A nanobody against a Flavobacteriaceae RelE/ParE family toxin

The surface covered by this nanobody was formed by the toxin's N-terminal strand, a short connecting loop and the faces of the helices that follow. It mixed aromatic and aliphatic side chains with serines, glutamates and an arginine. The target was a RelE/ParE family toxin from a type II toxin-antitoxin system of Flavobacteriaceae, and the binder was a single antibody domain (VHH) of 126 residues. All structures and binding outcomes here were predicted by computer, and none was measured.

Target sequence: MGVYKLSSKASVDIAEIFEYGISKFGLNQARYYLKEMEECFTMLPVRPELRREAFYLYKSLYRYRFKSHVIFYTLDGNEAFIIRVLGQYMDFSKHI

Starting nanobody: QVQLVESGGGSVQAGGSLRLSCAASGNFLILDKIGWFRQAPGKEREGVAALRTDGSSTYYADSVKGRFTVSLDNAKNTVYLQMNSLKPEDTALYYCAANILINVNLLGGPGGANYWGQGTQVTVSA

In silico complex, binder last:
């Protein structure tokens, strides 16, 4: 498995997703979603075939759809830098 | 929702002591790590000390080891930073911060924390 770091905005994104998940689905389900999301972050740097280019938004930016969210990230060797985690129906150009 | 409120800052002479408090409101048990950052004028924010909320580990920056102690009062959902043998170099705005991800180092960069307090000023005069 690879390693990852979060941008400050991604950390806020993740907290908001978690708090929303608690309010809608309860704590246990929100924790499970968060656990799977973190596993996804460690997978992305070692599975580069899963990336999709998002260069229309930012140079060298990749995206990966995780359930109802899209993870935006860059890669440096075995490390993913998570830029944002946005809802799949958001206008990404206004949030990146 | 989790909110973090710092207190206990102030002015002290070199060699003195202060204890900072960080009261966490909301669901404290969702937090994996809580700790302290500081930012001196003209410098980048830096990690100082942290603990896991389950009591399993603590971490200290090299510049504060042996002088600062981080601790948790579970009954009050409050994290303390006991600062002894203070030096003028410890003068900074001290922030409480917390995270929710097990594999994220709280002190390891700008995205390490999911929640931040507003900060409390510590001033150490020579």
């Amino acid at each position: 498995m690879g390693v990852y770091k979060l941008s400050s905005k991604a950390s806020v994104d993740i907290a908001e997703i978690f708090e929303y998940g608690i309010s809608k689905f309860g704590l246990n389900q929100a924790r499970y979603y968060l656990k799977e999301m973190e596993e996804c972050f460690t997978m992305l740097p070692v599975r580069p075939e899963l990336r999709r280019e998002a260069f229309y938004l930012y140079k060298s930016l990749y995206r990966y759809r995780f359930k109802s969210h899209v993870i935006f990230y860059t890669l440096d060797g075995n490390e993913a830098f998570i830029i944002r985690v946005l809802g799949q129906y958001m206008d990404f150009s206004k949030h990146i | 929702q989790v909110q973090l409120v710092e207190s206990g800052g102030g002015s002290v002479q070199a060699g003195g002591s202060l204890r900072l408090s960080c009261a966490a409101s909301g669901n404290f048990l969702i937090l994996d790590k809580i700790g302290w950052f500081r930012q001196a004028p003209g410098k980048e924010r830096e990690g100082v000390a942290a603990l896991r909320t389950d009591g399993s580990s603590t971490y200290y920056a090299d510049s504060v080891k042996g002088r600062f102690t981080v601790s948790l009062d579970n009954a009050k959902n409050t994290v303390y930073l006991q600062m002894n043998s203070l030096k003028p170099e410890d003068t900074a705005l001290y922030y409480c911060a917390a995270n929710i991800l097990i594999n994220v180092n709280l002190l390891g960069g700008p995205g390490g924390a999911n929640y931040w307090g507003q900060g409390t000023q510590v001033t150490v005069s020579a």

Residues are numbered sequentially along each chain, without an antibody numbering scheme. In the starting model, the binder's CDR3 made most of the contacts. Its Ile100 and Leu101 lay against a patch formed by target Ile14, Phe18, Leu34 and Glu38, while its Asn103 hydrogen-bonded to target Glu38 and its Val104 rested on target Tyr4. Farther along the loop, binder Pro110, Gly111 and Asn114 made hydrogen bonds in the region of target Leu6, Ser8 and Ser11, and binder Tyr115 met target Glu19. From CDR1, the Leu29 backbone bonded to target Arg31, and Ile30 leaned on target Phe18.

A script chose the mutations, all of them in the binder. Each design was built on the incumbent, the best design up to that point, and compared with it.

The first design, Asn114Gly in CDR3, ranked lower than the starting nanobody. The asparagine had made a hydrogen bond to the backbone of target Ser11, and without it the complex could not be modelled reliably. Glycine has no side chain to supply that bond and also makes a loop more flexible, so either effect may have loosened this end of CDR3.

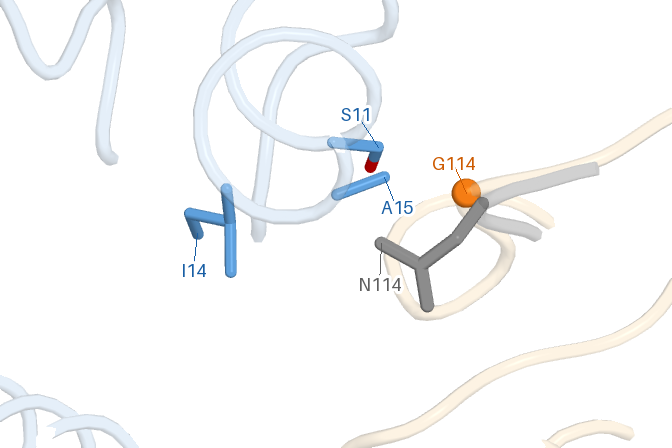
Asn114Gly beside target Ser11, Ile14 and Ala15, with the old side chain in gray, the new residue in orange and the target's residues in blue. These views use one predicted model apiece and draw its polar contacts as dashes; the text follows the consensus of the predictions, so the two can differ.

Val104Ala left the modelled interaction about as strong as before. Valine had rested against the ring of target Tyr4, whereas the shorter alanine only grazed Tyr4 and Glu38. Elsewhere, binder Ile100 gained contact with target Ile14, and binder Asn103 lost its side-chain hydrogen bond to target Glu38. These shifts may have offset each other, or the valine may have contributed little in this setting. The starting design remained the incumbent.

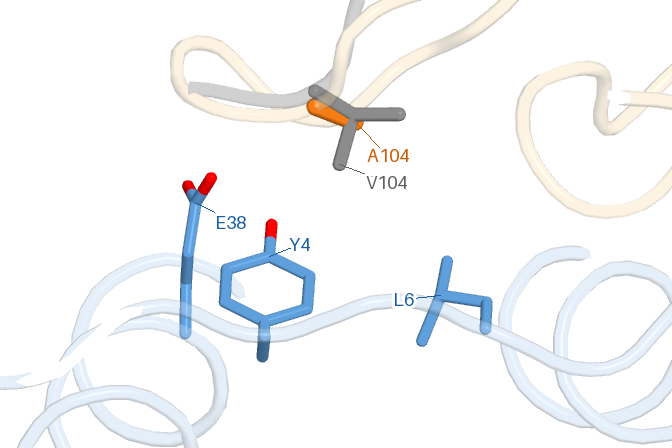
Val104Ala with target Tyr4, Leu6 and Glu38.

Ile30Pro/Ile100Leu/Val104Leu was strongly disfavored by the calculation. Both isoleucines had lain against target Phe18, with Ile100 also reaching Leu34, and the valine had covered Tyr4. No dependable placement was found for the variant. Proline restricts the backbone, and leucine branches at a different carbon from isoleucine or valine, so the mutations could have disturbed both loop shape and fit. Because they came together, none could be singled out as the cause.

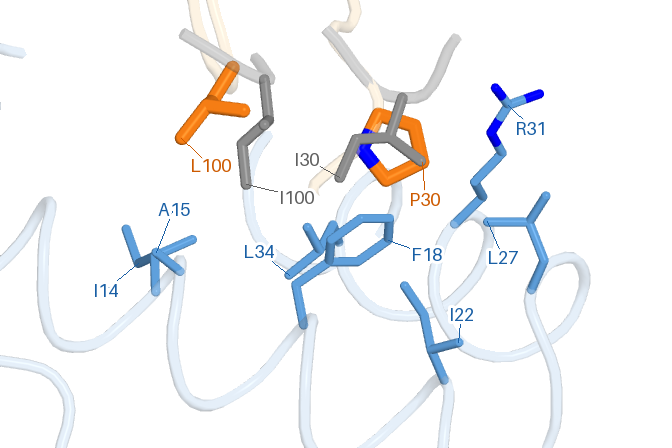
Ile30Pro and Ile100Leu among target residues including Ile14, Phe18, Ile22 and Leu34.

With Leu29Gly/Val104Thr/Asn114Gly, the modelled interaction got weaker. The original residues had provided a backbone bond to target Arg31, a nonpolar contact with Tyr4 and a bond to the Ser11 backbone, respectively, and the variant's position on the target was uncertain. Asn114Gly had already lowered the ranking by itself and may have been enough to explain this result. The design therefore said little about glycine at 29 or a polar hydroxyl at 104.

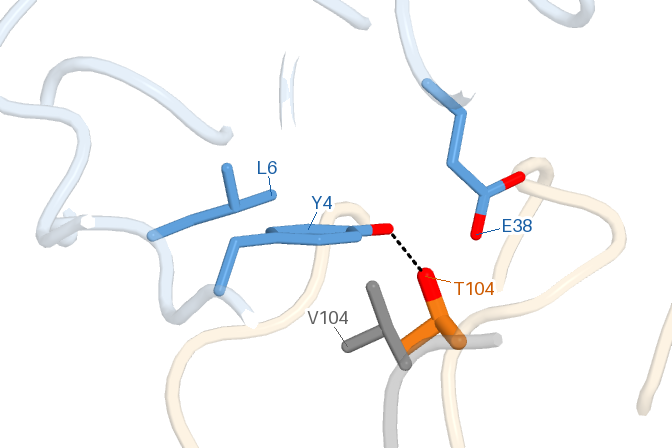
Val104Thr with target Tyr4, Leu6 and Glu38.

Leu101Asp ranked far lower. The leucine had been nestled among target Ile14, Leu34 and Glu38, and the calculation could not settle on a binding mode for its replacement. Aspartate would put a short, negatively charged side chain against nonpolar residues and next to another carboxylate. Lost hydrophobic contact, the cost of stripping water from a charge and repulsion from Glu38 were all plausible contributors.

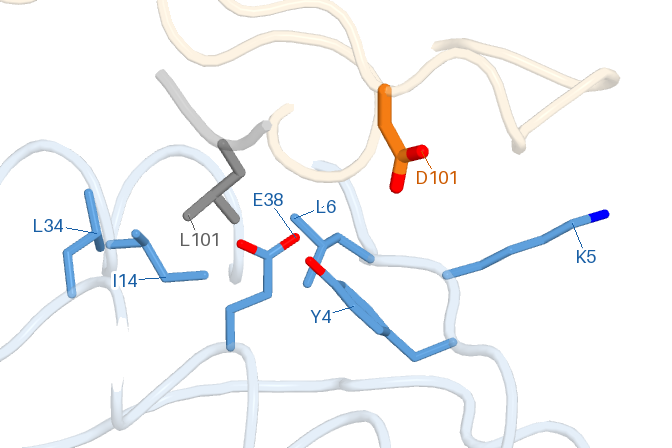
Leu101Asp, laid onto the earlier design's pose, with target residues including Ile14, Leu34 and Glu38.

Ile102Lys, at the next position in CDR3, was strongly favored by the calculation and became the incumbent. Both the isoleucine and the lysine made only marginal contact with target Glu38, so the direct contacts did not explain the gain. Lysine may have suited a water-exposed position better, or its positive charge may have attracted the acidic surface from a distance, but no salt bridge was seen. Lys102 was carried into all later designs.

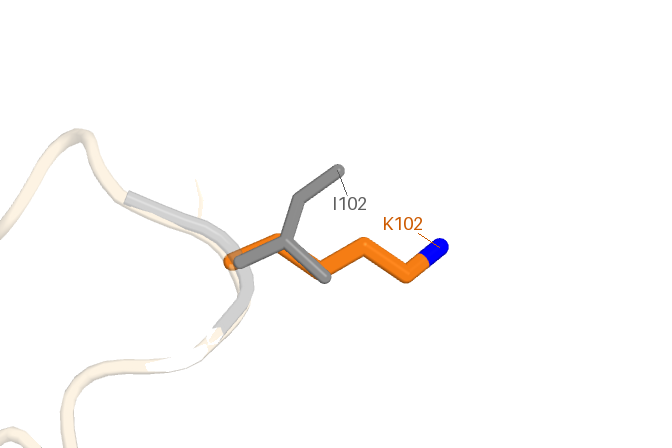
Ile102Lys, with no target residue close enough to be drawn.

Ile100Val was computed to be unfavorable against this new incumbent. Isoleucine had touched both target Phe18 and Leu34, while valine, one carbon shorter, kept only Phe18. Binder Asn114 picked up a contact with target Ala15, and binder Gln1 lost one with target Glu19. The simplest reading was that position 100 needed the extra reach to span the hydrophobic patch.

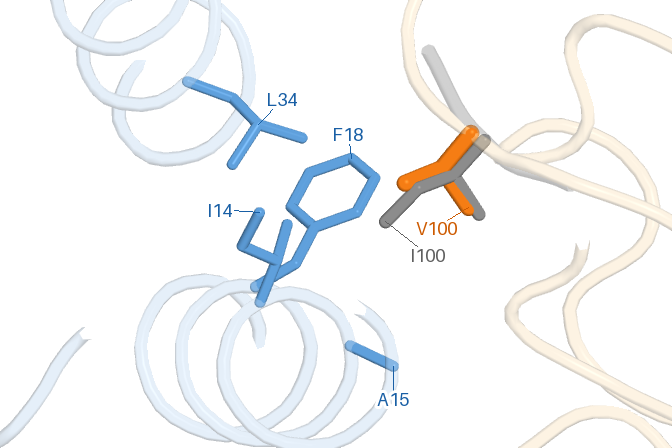
Ile100Val with target Ile14, Ala15, Phe18 and Leu34.

Asn103Phe made no appreciable difference to the ranking, and the incumbent stayed. Asparagine had engaged target Glu38 through a backbone hydrogen bond, a side-chain hydrogen bond and close packing. Phenylalanine kept the backbone bond and the packing, but its ring could not replace the side-chain bond. That bond was apparently dispensable here, or else the larger ring made up for it.

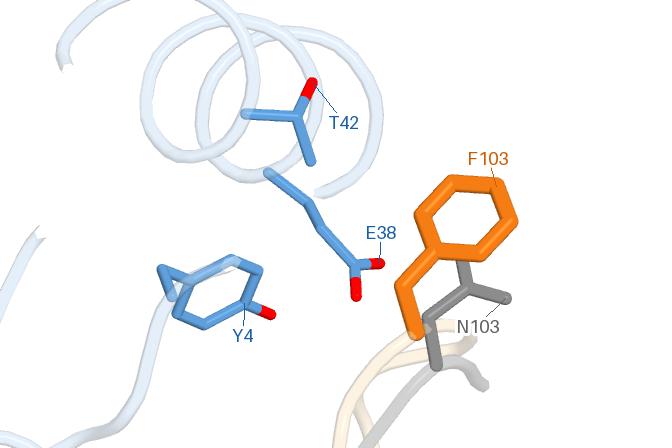
Asn103Phe with target Tyr4, Glu38 and Thr42.

The modelled interaction became much weaker with Leu101Tyr. Where leucine had fitted among target Ile14, Leu34 and Glu38, the tyrosine variant yielded no trustworthy complex. A long, rigid ring ending in a hydroxyl was probably too bulky or too polar for the space. Together with the aspartate result, this suggested a site that was selective about size as well as chemistry.

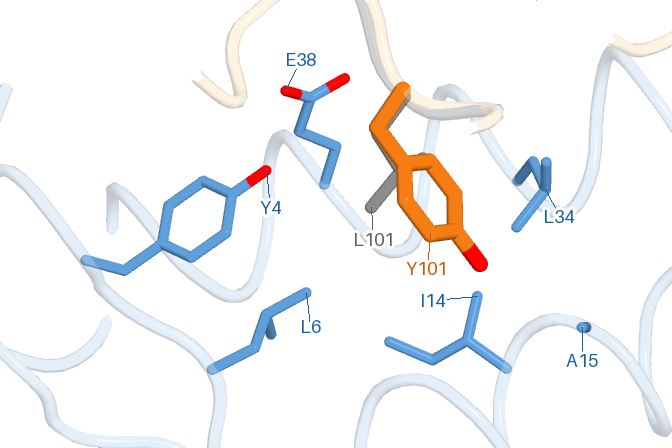
Leu101Tyr, laid onto the earlier design's pose, with target residues including Tyr4, Ile14, Leu34 and Glu38.

Asn103Tyr ranked higher and took over as the incumbent, which now carried Lys102 and Tyr103. Like phenylalanine, tyrosine kept the backbone bond and packing with target Glu38 while giving up asparagine's side-chain bond. The contacts thus did not reveal why one ring helped and the other did not. The hydroxyl may have made tyrosine more comfortable at a partly exposed edge, although it formed no identified bond to the target.

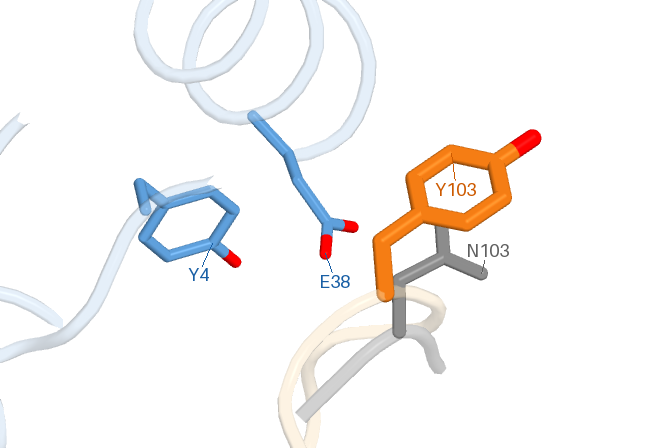
Asn103Tyr with target Tyr4 and Glu38.

Gly111Val was computed to be highly unfavorable. The glycine backbone had hydrogen-bonded to target Ser11, whereas valine lacked that bond and merely brushed Leu6 and Ser8. Glycine allows close approaches and backbone angles that a branched residue resists. In this version of the loop, valine probably displaced the backbone without gaining useful contact in return.

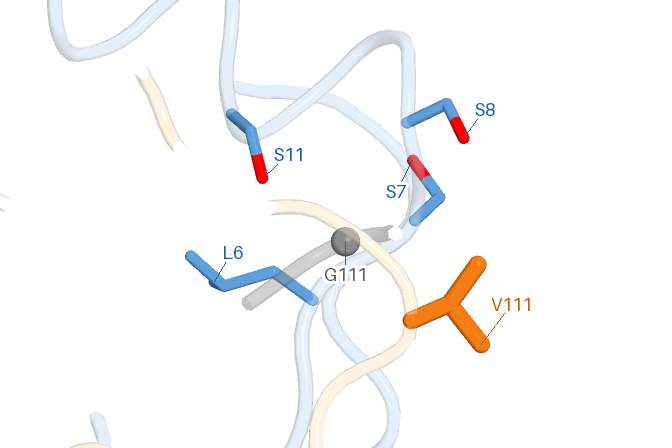
Gly111Val with target Leu6, Ser7, Ser8 and Ser11.

Asn27Phe, in CDR1, ranked level with the incumbent and was not kept. The asparagine had no persistent contact with the toxin, and the phenylalanine reached target Ile22. An aromatic ring is a reasonable partner for isoleucine, but this contact at the rim of the site may have been too exposed to add much.

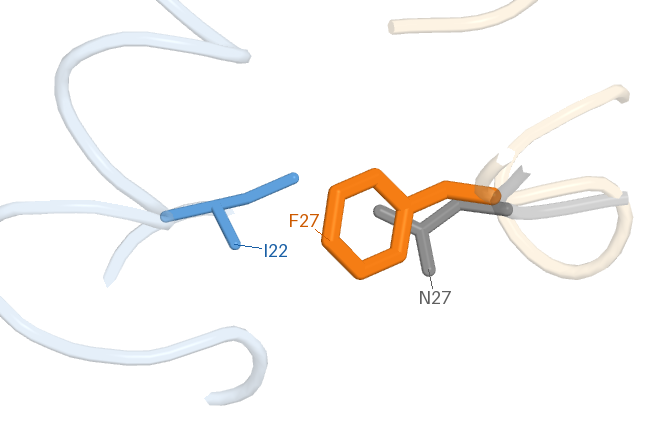
Asn27Phe with target Ile22.

Val104Phe was heavily disfavored by the calculation. Valine had touched only target Tyr4, while phenylalanine lay against Tyr4 and Lys5 and added a backbone hydrogen bond to Glu38. The contacts looked richer and offered no explanation for the drop. One possibility was that the loop, which then held Tyr103 and Gly111, could accommodate the ring only in a strained arrangement.

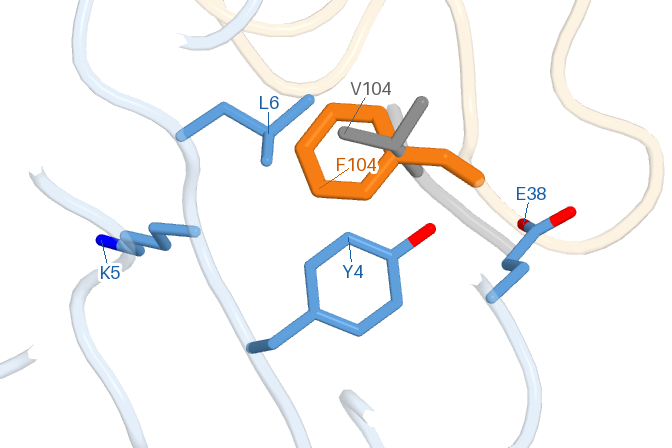
Val104Phe with target Tyr4, Lys5, Leu6 and Glu38.

Tyr103Asn/Val104Phe/Gly111Val was favored by the calculation and became the incumbent, with Lys102 retained. The restored Asn103 kept the backbone bond and packing that tyrosine had made with target Glu38. Phe104 again bonded to Glu38 through its backbone, but now its ring lay against target Tyr4 and Leu6 instead of Tyr4 and Lys5. Val111 still lacked glycine's bond to target Ser11 and only skimmed Leu6 and Ser8. However, the backbone of binder Ala113 now bonded to Ser11, and binder Leu101 gained contact with target Phe41.

Each of these mutations, taken alone, ran against an earlier result: Phe104 and Val111 had each ranked far lower, and Asn103 had been outranked by tyrosine. Their joint success suggested that CDR3 had settled differently, giving the ring a more hydrophobic partner and recovering the Ser11 bond from another residue. No single mutation could be credited from this comparison.

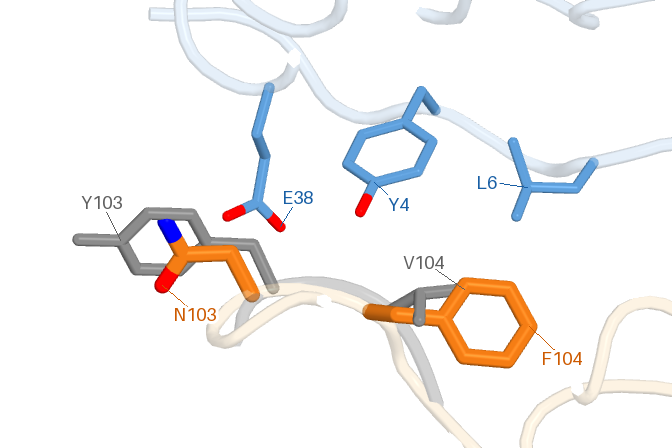
Val104Phe and Tyr103Asn with target Tyr4, Leu6 and Glu38.

With Leu101Ile, the modelled interaction weakened sharply. In the incumbent, the leucine was surrounded by target Tyr4, Ile14, Leu34, Glu38 and Phe41, and the isoleucine variant could not be placed with any certainty. The two residues have the same size and similar hydrophobicity, but isoleucine branches next to the backbone. Shape therefore seemed decisive, in keeping with a snug pocket that had also rejected aspartate and tyrosine.

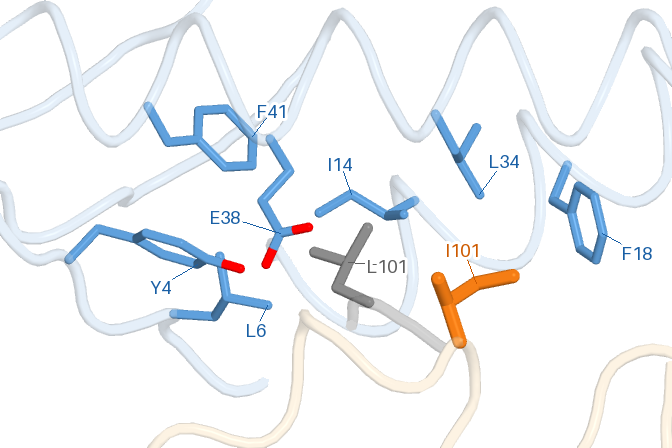
Leu101Ile with target residues including Tyr4, Ile14, Leu34, Glu38 and Phe41.

Phe104Val ranked far below the incumbent. Phenylalanine had covered target Tyr4 and Leu6 and bonded to Glu38 through its backbone, and the return to valine left no reliable model of the complex. This isolated Phe104 as important alongside Asn103 and Val111, even though the same residue had been unfavorable alongside Tyr103 and Gly111. The ring may have anchored the rearranged loop on the target's strand. Whether Val111 was needed in turn was not tested.

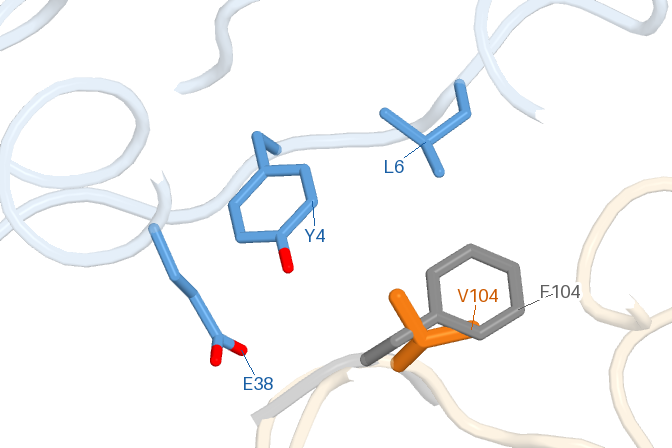
Phe104Val with target Tyr4, Leu6 and Glu38.

The best design overall carried Ile102Lys/Val104Phe/Gly111Val, with position 103 back at its original asparagine. It ranked far higher than the starting nanobody, and its interface was predicted with confidence.

Final nanobody: QVQLVESGGGSVQAGGSLRLSCAASGNFLILDKIGWFRQAPGKEREGVAALRTDGSSTYYADSVKGRFTVSLDNAKNTVYLQMNSLKPEDTALYYCAANILKNFNLLGGPVGANYWGQGTQVTVSA

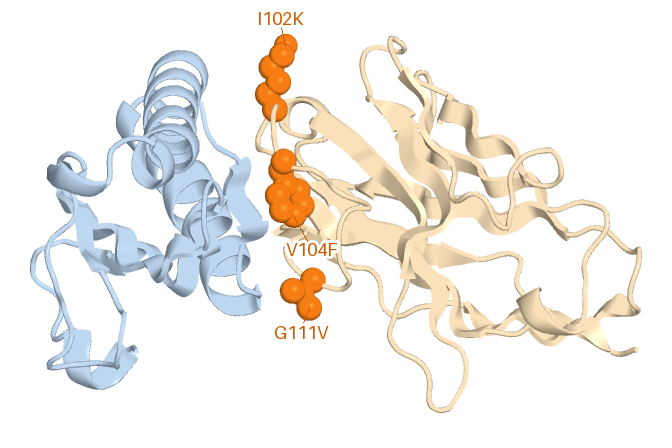
The whole final complex, with the target in pale blue, the binder in pale orange and the side chains that differ from the start as orange spheres.

Against this target, the predictions favored a closely fitted hydrophobic center in CDR3. Binder position 101 called for leucine, in the pocket lined by target Tyr4, Ile14, Leu34, Glu38 and Phe41. Position 100 did better with isoleucine, which in the final model spanned target Ile14, Phe18 and Leu34. Lysine was strongly preferred to isoleucine at 102, and the backbones of residues 102 to 104 all bonded to target Glu38. The side chain at 103 was more flexible in its requirements, with asparagine, phenylalanine and tyrosine all tolerated while Val104 and Gly111 were present. The top-ranked arrangement placed Phe104 on target Tyr4 and Leu6, with Asn103 and Val111 as part of the same set.

Around that center, the predictions favored keeping binder Asn114, which joined the Ala113 backbone in holding target Ser11. Binder Leu29, Ile30 and Tyr115 retained their contacts with target Arg31, Phe18 and Glu19, though none was tested alone, and an added ring at 27 brought no computed gain. The changes to avoid were an acidic, aromatic or beta-branched residue at 101, a shorter side chain at 100, glycine at 114, and introducing either Phe104 or Val111 without the rest of their set.